# Antibody mutations against a Flavobacteriaceae STAS/SEC14 domain-containing protein

Target sequence: MPLKLKHTLNRDYLKVEILGERTAGMEVAESKAIWKEISELVNRKQKTRVLALMKVQGRLPINSAFQIAESAKNLGWSQNYKLAVVAGSEAVLMNIRLSEMIMTNLGYEMKLFGSARMARKWLLSD

Starting antibody Fv: VH: QVQLVQSGAEVKKPGSSVKVSCKASGGSFDDYRISWVRQAPGQGLEWMGGIRFDFEFQNYAQKFQGRVTITADESSAYMELSSLRSEDTAVYYCATDDGDDSGFVMTYWGQGTLVTVSS VL: DIQMTQSPSTLSASVGDRVTITCRASQNIFFFLAWYQQKPGKAPNLLIYKADVLQTGVPSRFSGSGSGTEFTLTISSLQPDDLATYYCQQILFLYTFGQGTKVEVK

In silico complex, binder last:
């Protein structure tokens, strides 16, 4: 069952929910497709602040965080975007921790949170 | 700042179950992840599992899979360990992160609950 | 599973000594490591996270270093209040503690 994207447009930010169960052998390709779709939404909706809720099941290989993060520019992700990610499953937490590390080193503004409330607070701060 | 207050010490027989509670004060659990860690006498720390309230996901260490159940409501988290053995005699801690930029470490700890399993 | 091995298991030192505790991971955990202090009869306290960042309120005599598979906790000048057991913890995939290092006074 592939990953699915839902979105809600807020005045101050774009909220996205990433749901579903990963397909074995397709984990990186599915993730890249979702983040490409999110990048296109960000551009189309003219919102540079994104709140992402990761409601994904299924194991992601350890090196996948590097592959996805290294693709950020090619997926259309701008260093002008601000991304708050809320992880709902320990199965993906490792990759999001690694993605935060890699994205920050590449000059992107991304931060991982345990709660949507704390994520929104940071996202809306200057 | 959150304070975690745990239920009192228990003495149990082998084969029975124990349920330890952990109550948050100074906030609610819907913003936090709760982990359970035990420590047998003279031994080190051992992570058992955890729960996130806002997403209702649980994870368990493989060693405890099938024997541990972690649940929560708005103000409290619970850890139930079944089929108790003498090796389960330990102090059981609940712990949480601060929901901030600490990297999801265990910042706040309960006082611990001694569970003694008499053979 | 990521296994964490501390050395030494027990360490005797005098007040004022420089104390070094080592933690080794069974695989690369980058900087996803924390250090905890536990005094007898008490819950653990967080000392260091992200390998080298001191938690608020931790004395500056404590420092952390390392990345990848090898990490070090250093107490630059041991104080009586530092007599405790110290644990490392990997936080890359779930959680695994080291077995602990007990620090005692000579």
């Amino acid at each position: 069952m592939p990953l699915k994207l839902k979105h809600t447009l807020n005045r101050d930010y774009l909220k996205v929910e990433i749901l579903g169960e990963r397909t074995a052998g397709m984990e990186v390709a599915e993730s890249k497709a979702i983040w490409k779709e999110i990048s296109e939404l960000v551009n189309r909706k003219q919102k540079t602040r994104v709140l992402a809720l990761m409601k994904v099941q299924g194991r992601l290989p350890i090196n996948s965080a590097f592959q996805i993060a290294e693709s950020a520019k090619n997926l259309g992700w701008s260093q002008n975007y601000k991304l708050a990610v809320v992880a709902g499953s320990e199965a993906v937490l490792m990759n999001i921790r690694l993605s935060e590390m890699i994205m920050t080193n590449l000059g992107y503004e991304m931060k991982l949170f345990g709660s949507a409330r704390m994520a929104r607070k940071w996202l809306l701060s200057d | 700042q959150v304070q975690l207050v745990q239920s009192g010490a228990e003495v149990k027989k082998p084969g029975s179950s124990v349920k330890v509670s952990c109550k948050a004060s100074g906030g609610s659990f819907d913003d936090y992840r709760i982990s359970w860690v035990r420590q047998a006498p003279g031994q080190g720390l051992e992570w058992m599992g955890g729960i996130r309230f806002d997403f209702e996901f649980q994870n368990y260490a493989q060693k405890f899979q099938g024997r541990v159940t972690i649940t929560a409501d708005e103000s409290s988290a619970y850890m139930e360990l079944s089929s108790l053995r003498s090796e389960d005699t330990a102090v059981y801690y609940c712990a949480t992160d601060d929901g901030d930029d600490s990297g999801f470490v265990m910042t706040y700890w309960g006082q611990g609950t001694l569970v003694t399993v008499s053979s | 599973d990521i296994q964490m091995t501390q050395s030494p298991s027990t360490l005797s030192a005098s007040v004022g000594d420089r104390v070094t505790i080592t933690c080794r991971a069974s695989q690369n955990i980058f900087f996803f490591l924390a250090w905890y202090q536990q005094k007898p009869g008490k819950a653990p306290n967080l000392l260091i996270y992200k390998a080298d960042v001191l938690q608020t309120g931790v004395p500056s005599r404590f420092s952390g270093s390392g990345s990848g598979t090898e990490f070090t906790l250093t107490i630059s000048s041991l104080q009586p209040d530092d007599l405790a057991t110290y644990y490392c913890q990997q936080i890359l995939f779930l959680y695994t503690f080291g077995q602990g290092t007990k620090v005692e006074v000579k």

The antibody's heavy chain initially met target E90 and the stretches around G88 and G114, while its light chain lay along the helical face bearing M94, R97, L98 and M101. Residues are numbered sequentially along each chain, and antibody residues carry a heavy-chain or light-chain label. All structures and changes in binding were predicted, with none measured.

## Trial 1: light-chain L92F

Introducing light-chain L92F raised predicted binding. Like the leucine, the phenylalanine rested against target M94 and L98, and it added a backbone hydrogen bond with M94. The larger ring probably covered this hydrophobic patch more fully. The variant became the parent sequence.

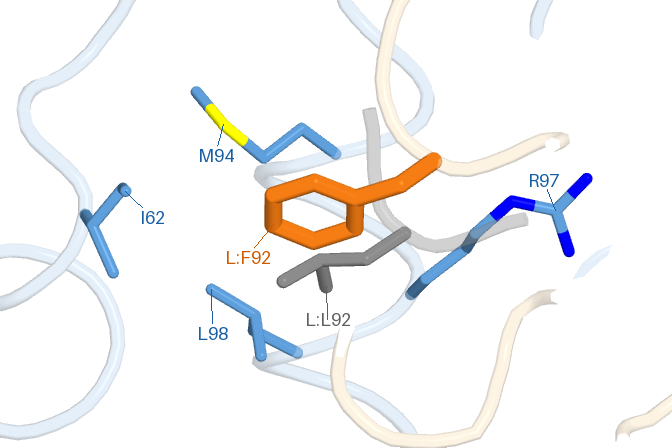
Light-chain L92F near target M94, R97 and L98, with the old side chain gray, the new one orange and target residues blue, as in all close-ups. The close-ups each come from a single predicted structure, whose polar contacts are dashed; the text counts only contacts that most of the models share.

## Trial 2: heavy-chain F57I, light-chain F32Y

With heavy-chain F57I and light-chain F32Y, computed affinity went up. The isoleucine kept contact with target K55, G88 and S89 but gave up Q57. The tyrosine stayed against target R97 and also reached M101. Either could have supplied the gain, and both were carried forward.

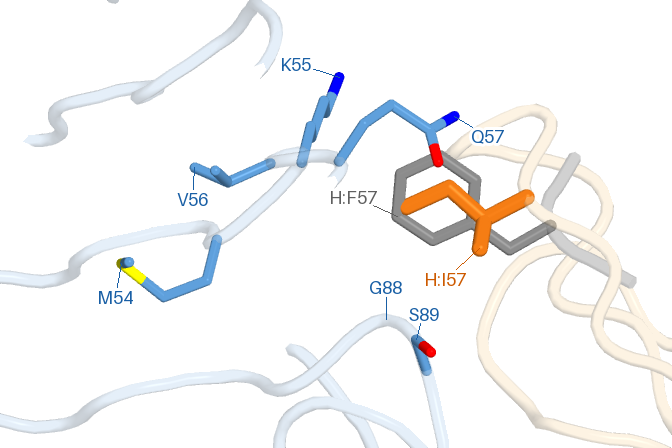
Heavy-chain F57I beside target K55, Q57, G88 and S89.

## Trial 3: heavy-chain D54E

The heavy-chain D54E variant lost much predicted strength against the parent sequence. The aspartate had grazed target K55, and the longer glutamate only brushed L53 and K55. Elsewhere, light-chain L94 lost a backbone hydrogen bond with target E90, but these small shifts hardly explained so large a drop.

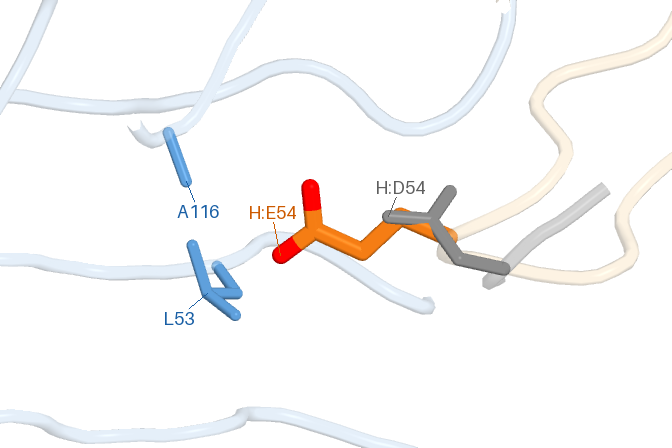
Heavy-chain D54E with target L53 and A116.

## Trial 4: heavy-chain D100I

Swapping in heavy-chain D100I gave a weaker binder in the model. The aspartate had lightly touched target L112–G114 and M118. Isoleucine settled against M118 alone, and neighbouring heavy-chain D101 lost contact with target F113. The branched, nonpolar side chain may have shifted the loop.

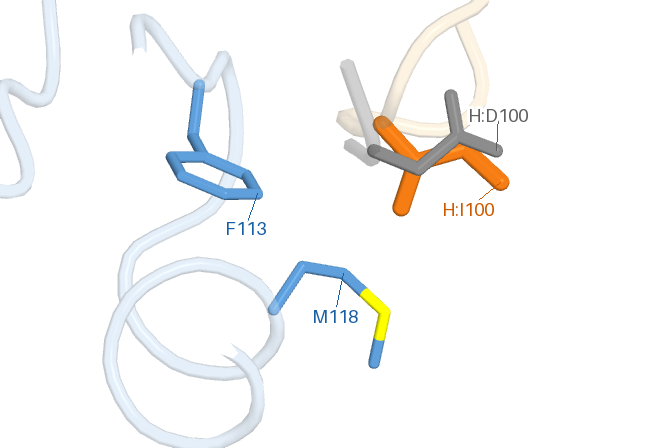
Heavy-chain D100I near target F113 and M118.

## Trial 5: heavy-chain S102G, light-chain F93S

Introducing heavy-chain S102G with light-chain F93S left predicted binding about the same. Heavy-chain position 102 had no stable contact before or after. The light-chain serine retained target M94 but lost the ring's contacts with R59 and A91, which were apparently dispensable in this combination. The parent sequence was kept.

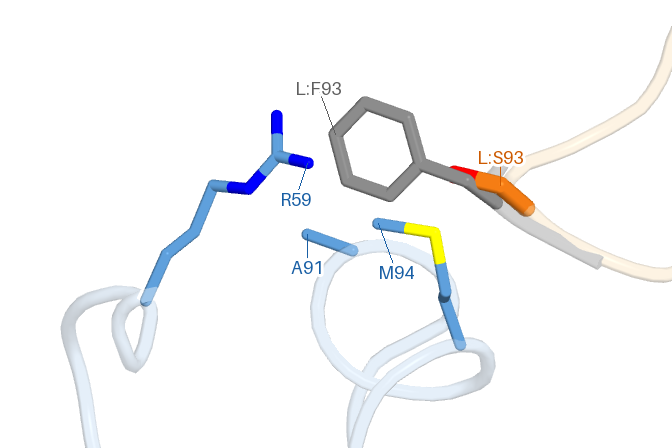
Light-chain F93S with target R59, A91 and M94.

## Trial 6: heavy-chain S28I, light-chain F93S

For heavy-chain S28I with light-chain F93S, computed affinity fell sharply. The light-chain serine again kept only target M94. The isoleucine grazed target R117 from a previously noncontacting position, and heavy-chain D31 and Y32 lost hydrogen bonds to R117, although D31 gained a salt bridge there. Trial 5 had tolerated F93S, so suspicion fell on S28I, though it was never tried alone.

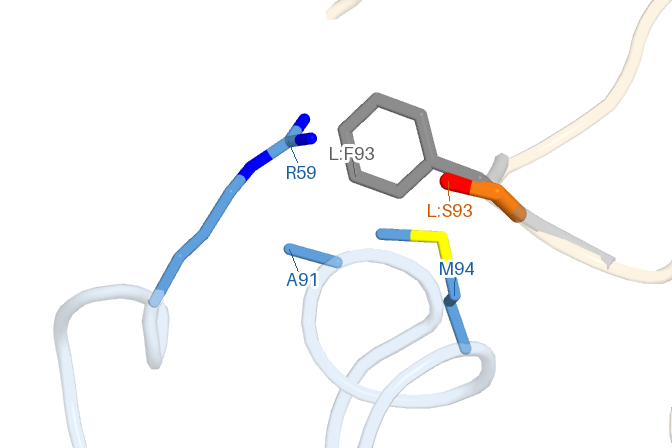
Light-chain F93S beside target R59, A91 and M94.

## Trial 7: heavy-chain D98R, light-chain L94F

The variant with heavy-chain D98R and light-chain L94F gained predicted strength over the parent sequence. The arginine only skimmed target M118, much as the aspartate had. The phenylalanine stayed against target E90 but gave up the leucine's backbone hydrogen bond to it and its contact with A91.

Meanwhile, light-chain Y95 gained a hydrogen bond to target E90, and heavy-chain N59 gained one to its backbone. The benefit may therefore have come through neighbouring residues. Both mutations joined the parent sequence.

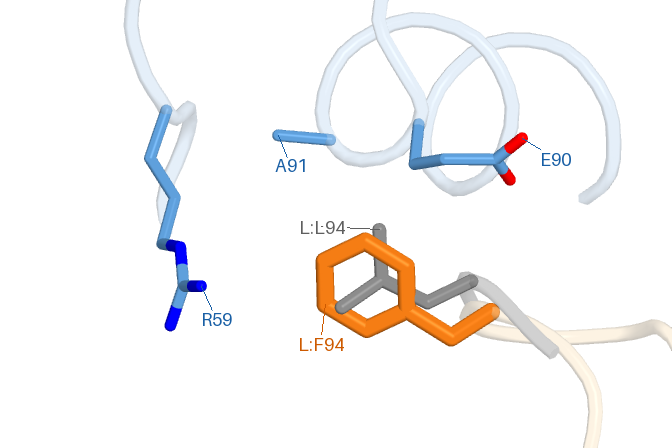
Light-chain L94F near target R59, E90 and A91.

## Trial 8: heavy-chain F55I/D100S

Swapping in heavy-chain F55I/D100S left a far weaker predicted binder, which could not be placed reliably on the target. In the parent sequence, the phenylalanine had spanned target L53, M54, K55, V86 and A87, and the aspartate had made a backbone hydrogen bond with G114. Isoleucine might have covered that broad surface poorly, but the two effects could not be separated.

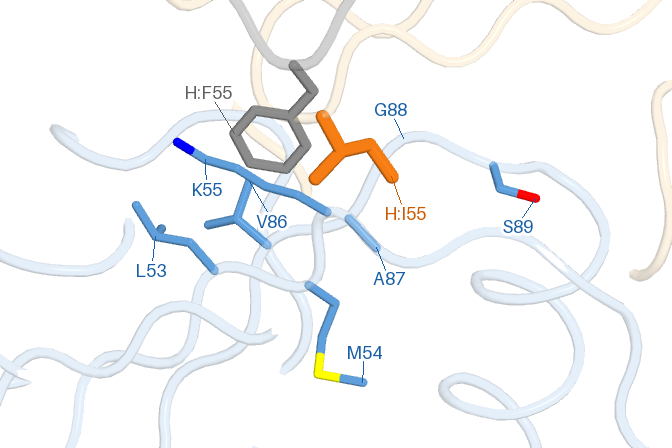
Heavy-chain F55I, laid onto the earlier design's pose, with target L53–K55 and V86–S89.

## Trial 9: heavy-chain R52V/S102G

Introducing heavy-chain R52V/S102G lowered predicted binding. The arginine had lain against target G88 and hydrogen-bonded to the backbone of G114. Valine, short and nonpolar, could not make that bond and scarcely reached G88. Position 102 still had no stable contact, making the loss of arginine the likelier cause.

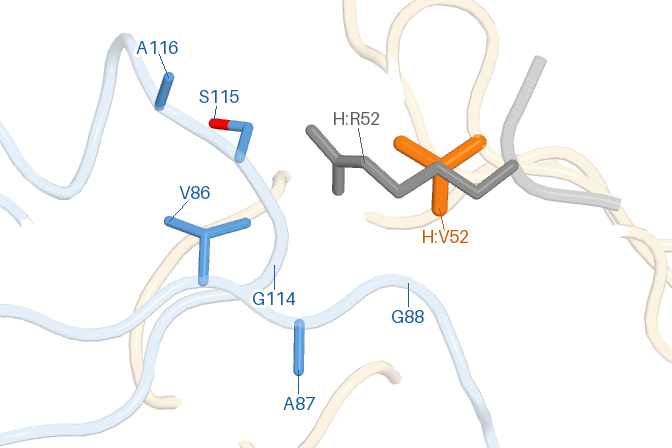
Heavy-chain R52V with target A87, G88 and G114.

## Trial 10: heavy-chain G99H/S102G

With heavy-chain G99H/S102G, computed affinity dropped steeply. Heavy-chain G99 had made backbone hydrogen bonds with target G114 and S115, whereas histidine held no lasting contact. The new glycine at 102 merely brushed target R97 and L112–G114. Adding a side chain at 99 plausibly prevented the two backbones from approaching closely.

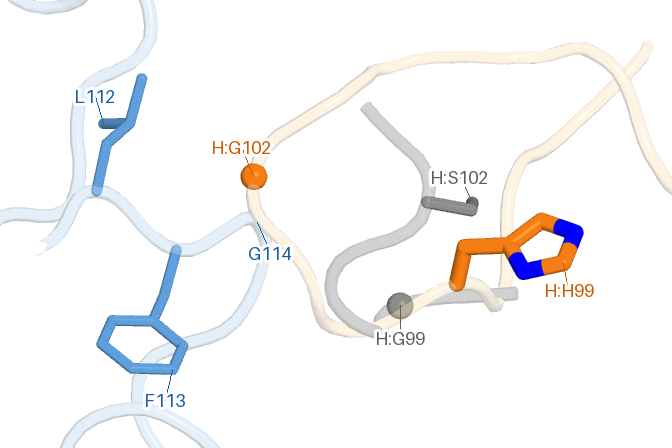
Heavy-chain G99H/S102G near target L112, F113 and G114, with the old binder laid onto the new pose.

## Trial 11: heavy-chain F104W, light-chain I91R

The variant with heavy-chain F104W and light-chain I91R lost considerable predicted strength. Tryptophan kept the phenylalanine's contacts with target L93 and L112–G114 and added R97. The arginine preserved a backbone hydrogen bond to R97 and formed a salt bridge with target E90, but brought its positive charge close to R97. Heavy-chain D101 also lost its salt bridge with target K111. Repulsion, crowding or both may have outweighed the new contacts.

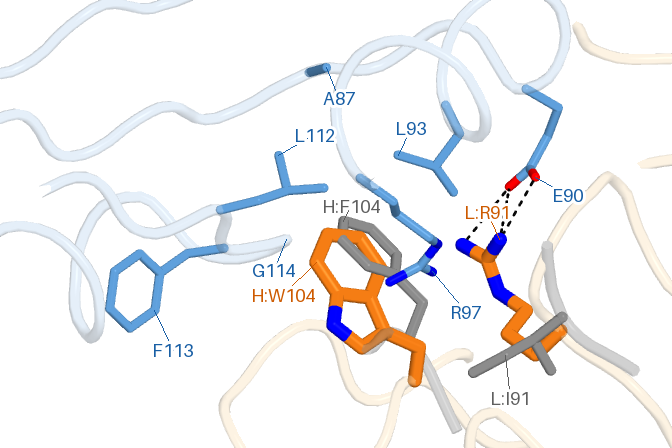
Heavy-chain F104W and light-chain I91R among target E90, L93, R97 and L112–G114.

## Trial 12: heavy-chain G99E, light-chain F92L

Swapping in heavy-chain G99E and light-chain F92L produced a much weaker predicted binder, with no trustworthy binding orientation. The pair altered the glycine bonded to target G114 and S115 and removed the ring covering M94 and L98. Both probably hurt, since the reversion undid the mutation favored in trial 1.

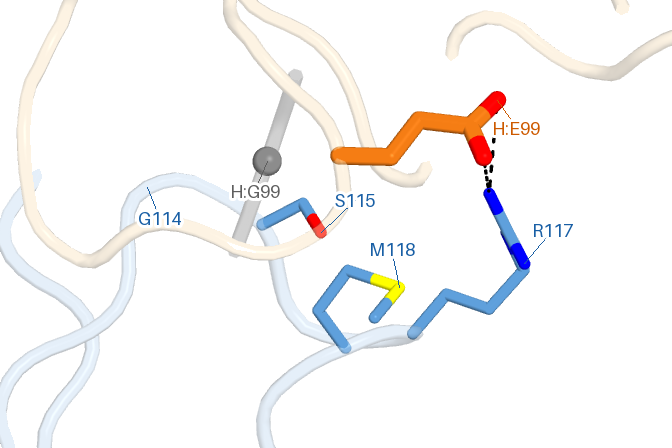
Heavy-chain G99E near target G114, S115, R117 and M118.

## Trial 13: heavy-chain G99M, light-chain I91Y

Introducing heavy-chain G99M with light-chain I91Y greatly lowered predicted binding. Methionine touched target G114 and S115 but lacked the glycine's backbone hydrogen bonds. The tyrosine kept the isoleucine's backbone bond to target R97. Side-chain contact at heavy-chain 99 seemed a poor substitute for backbone pairing, although the tyrosine may also have contributed.

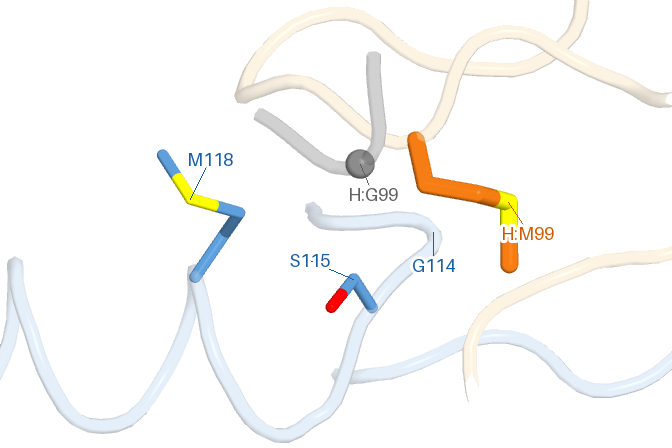
Heavy-chain G99M with target G114, S115 and M118.

## Trial 14: heavy-chain G99Y/G103H

For heavy-chain G99Y/G103H, computed affinity was far lower. Tyrosine lay against target G114 and S115 and hydrogen-bonded to S115, but the original backbone pairing was gone. Histidine only grazed target R97, losing the bond that the backbone of G103 had made. Both glycines may have served by leaving room for their backbones to reach the target.

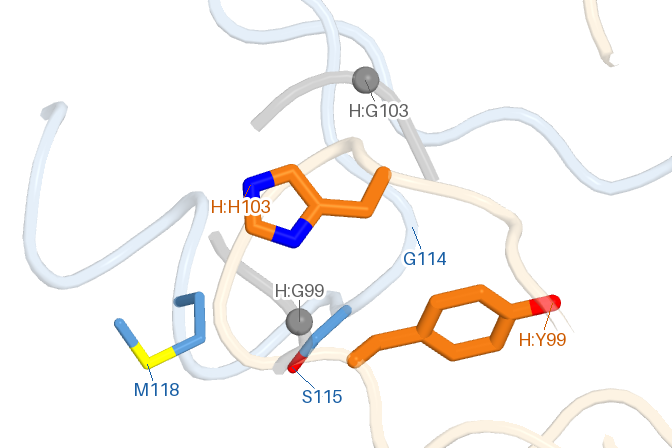
Heavy-chain G99Y/G103H with target G114, S115 and M118.

## Trial 15: heavy-chain G99D, light-chain F30Y

The variant with heavy-chain G99D and light-chain F30Y fell far below the parent sequence in predicted strength. Tyrosine preserved the phenylalanine's contacts with target L98 and M101. Aspartate lost the backbone bonds to target G114 and S115 and only skimmed M118, while heavy-chain D31 lost its bonds to the A116 and R117 backbone. Even a short side chain at 99 appeared disruptive.

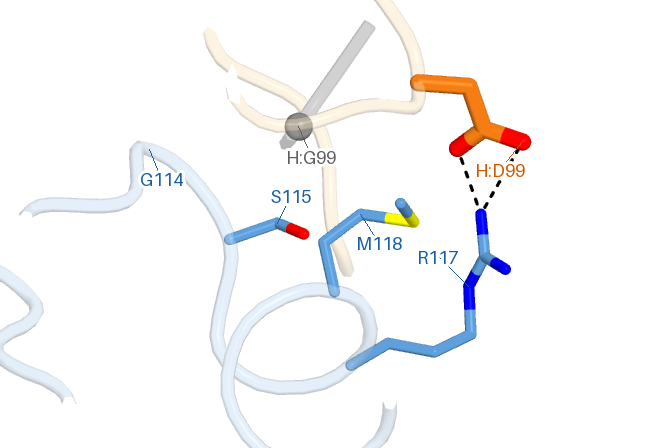
Heavy-chain G99D near target G114, S115, R117 and M118.

## Trial 16: light-chain F30Y/F31G

Swapping in light-chain F30Y/F31G left a roughly equal binder in the prediction. Tyrosine again covered target L98 and M101, while glycine gave up the contact with M101. Heavy-chain D101 lost its salt bridge with target K111, but heavy-chain S102 gained hydrogen bonds to R97 and E100, perhaps compensating. The tolerance of F30Y here pointed to G99D as the main problem in trial 15. The parent sequence was kept.

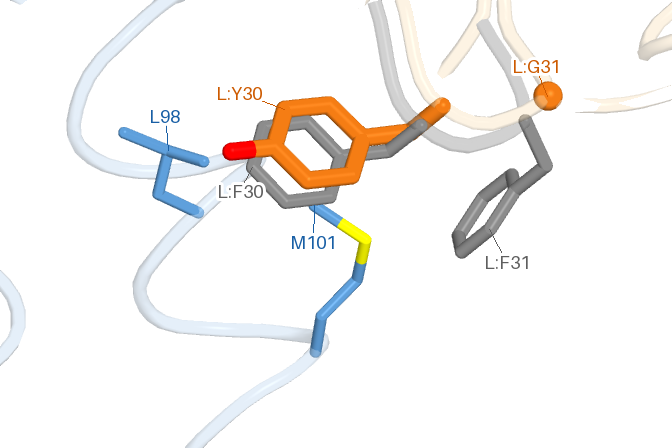
Light-chain F30Y/F31G beside target L98 and M101.

## The final design

The best design came from trial 7 and carried heavy-chain F57I/D98R and light-chain F32Y/L92F/L94F. It was predicted to bind far better than the starting antibody, with a confidently modelled interface.

Final sequence: VH: QVQLVQSGAEVKKPGSSVKVSCKASGGSFDDYRISWVRQAPGQGLEWMGGIRFDFEIQNYAQKFQGRVTITADESSAYMELSSLRSEDTAVYYCATDRGDDSGFVMTYWGQGTLVTVSS VL: DIQMTQSPSTLSASVGDRVTITCRASQNIFFYLAWYQQKPGKAPNLLIYKADVLQTGVPSRFSGSGSGTEFTLTISSLQPDDLATYYCQQIFFFYTFGQGTKVEVK

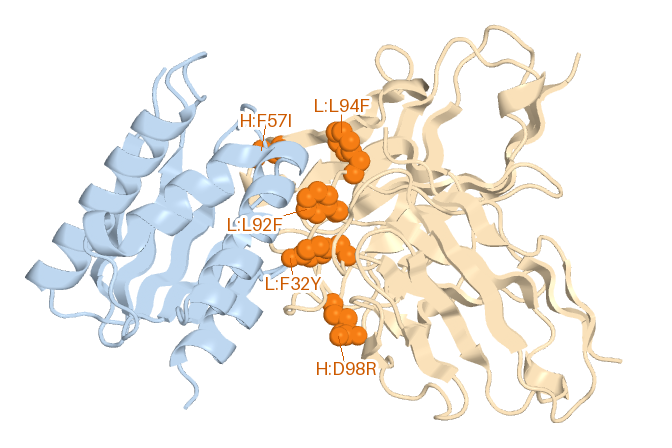
The final complex, with the target pale blue, the binder pale orange and side chains that differ from the start as orange spheres.

## What this target wants from a binder

The predictions favored close backbone contact at target G114 and S115, supplied by glycine at heavy-chain 99 and supported by heavy-chain R52 and D100. Every variant replacing that glycine fared far worse, though each carried a second mutation. Heavy-chain G103 similarly offered its backbone to target R97.

Hydrophobic surfaces were best served by rings: light-chain F92 on target M94 and L98, phenylalanine or tyrosine at light-chain 30 on L98 and M101, heavy-chain F55 across L53–K55, V86 and A87, and heavy-chain F104 on L93 and L112–G114. Only light-chain F92 was tested in isolation. Target E90 had polar partners in heavy-chain R33 and N59 and light-chain Y95, while heavy-chain D31 and Y32 held A116 and R117. The rings at light-chain 31 and 93 appeared more expendable.

The predictions argued against lengthening heavy-chain D54 or putting isoleucine at heavy-chain 100. Less directly, they disfavored bulk at heavy-chain 28, 99, 103 and 104, and positive charge beside target R97.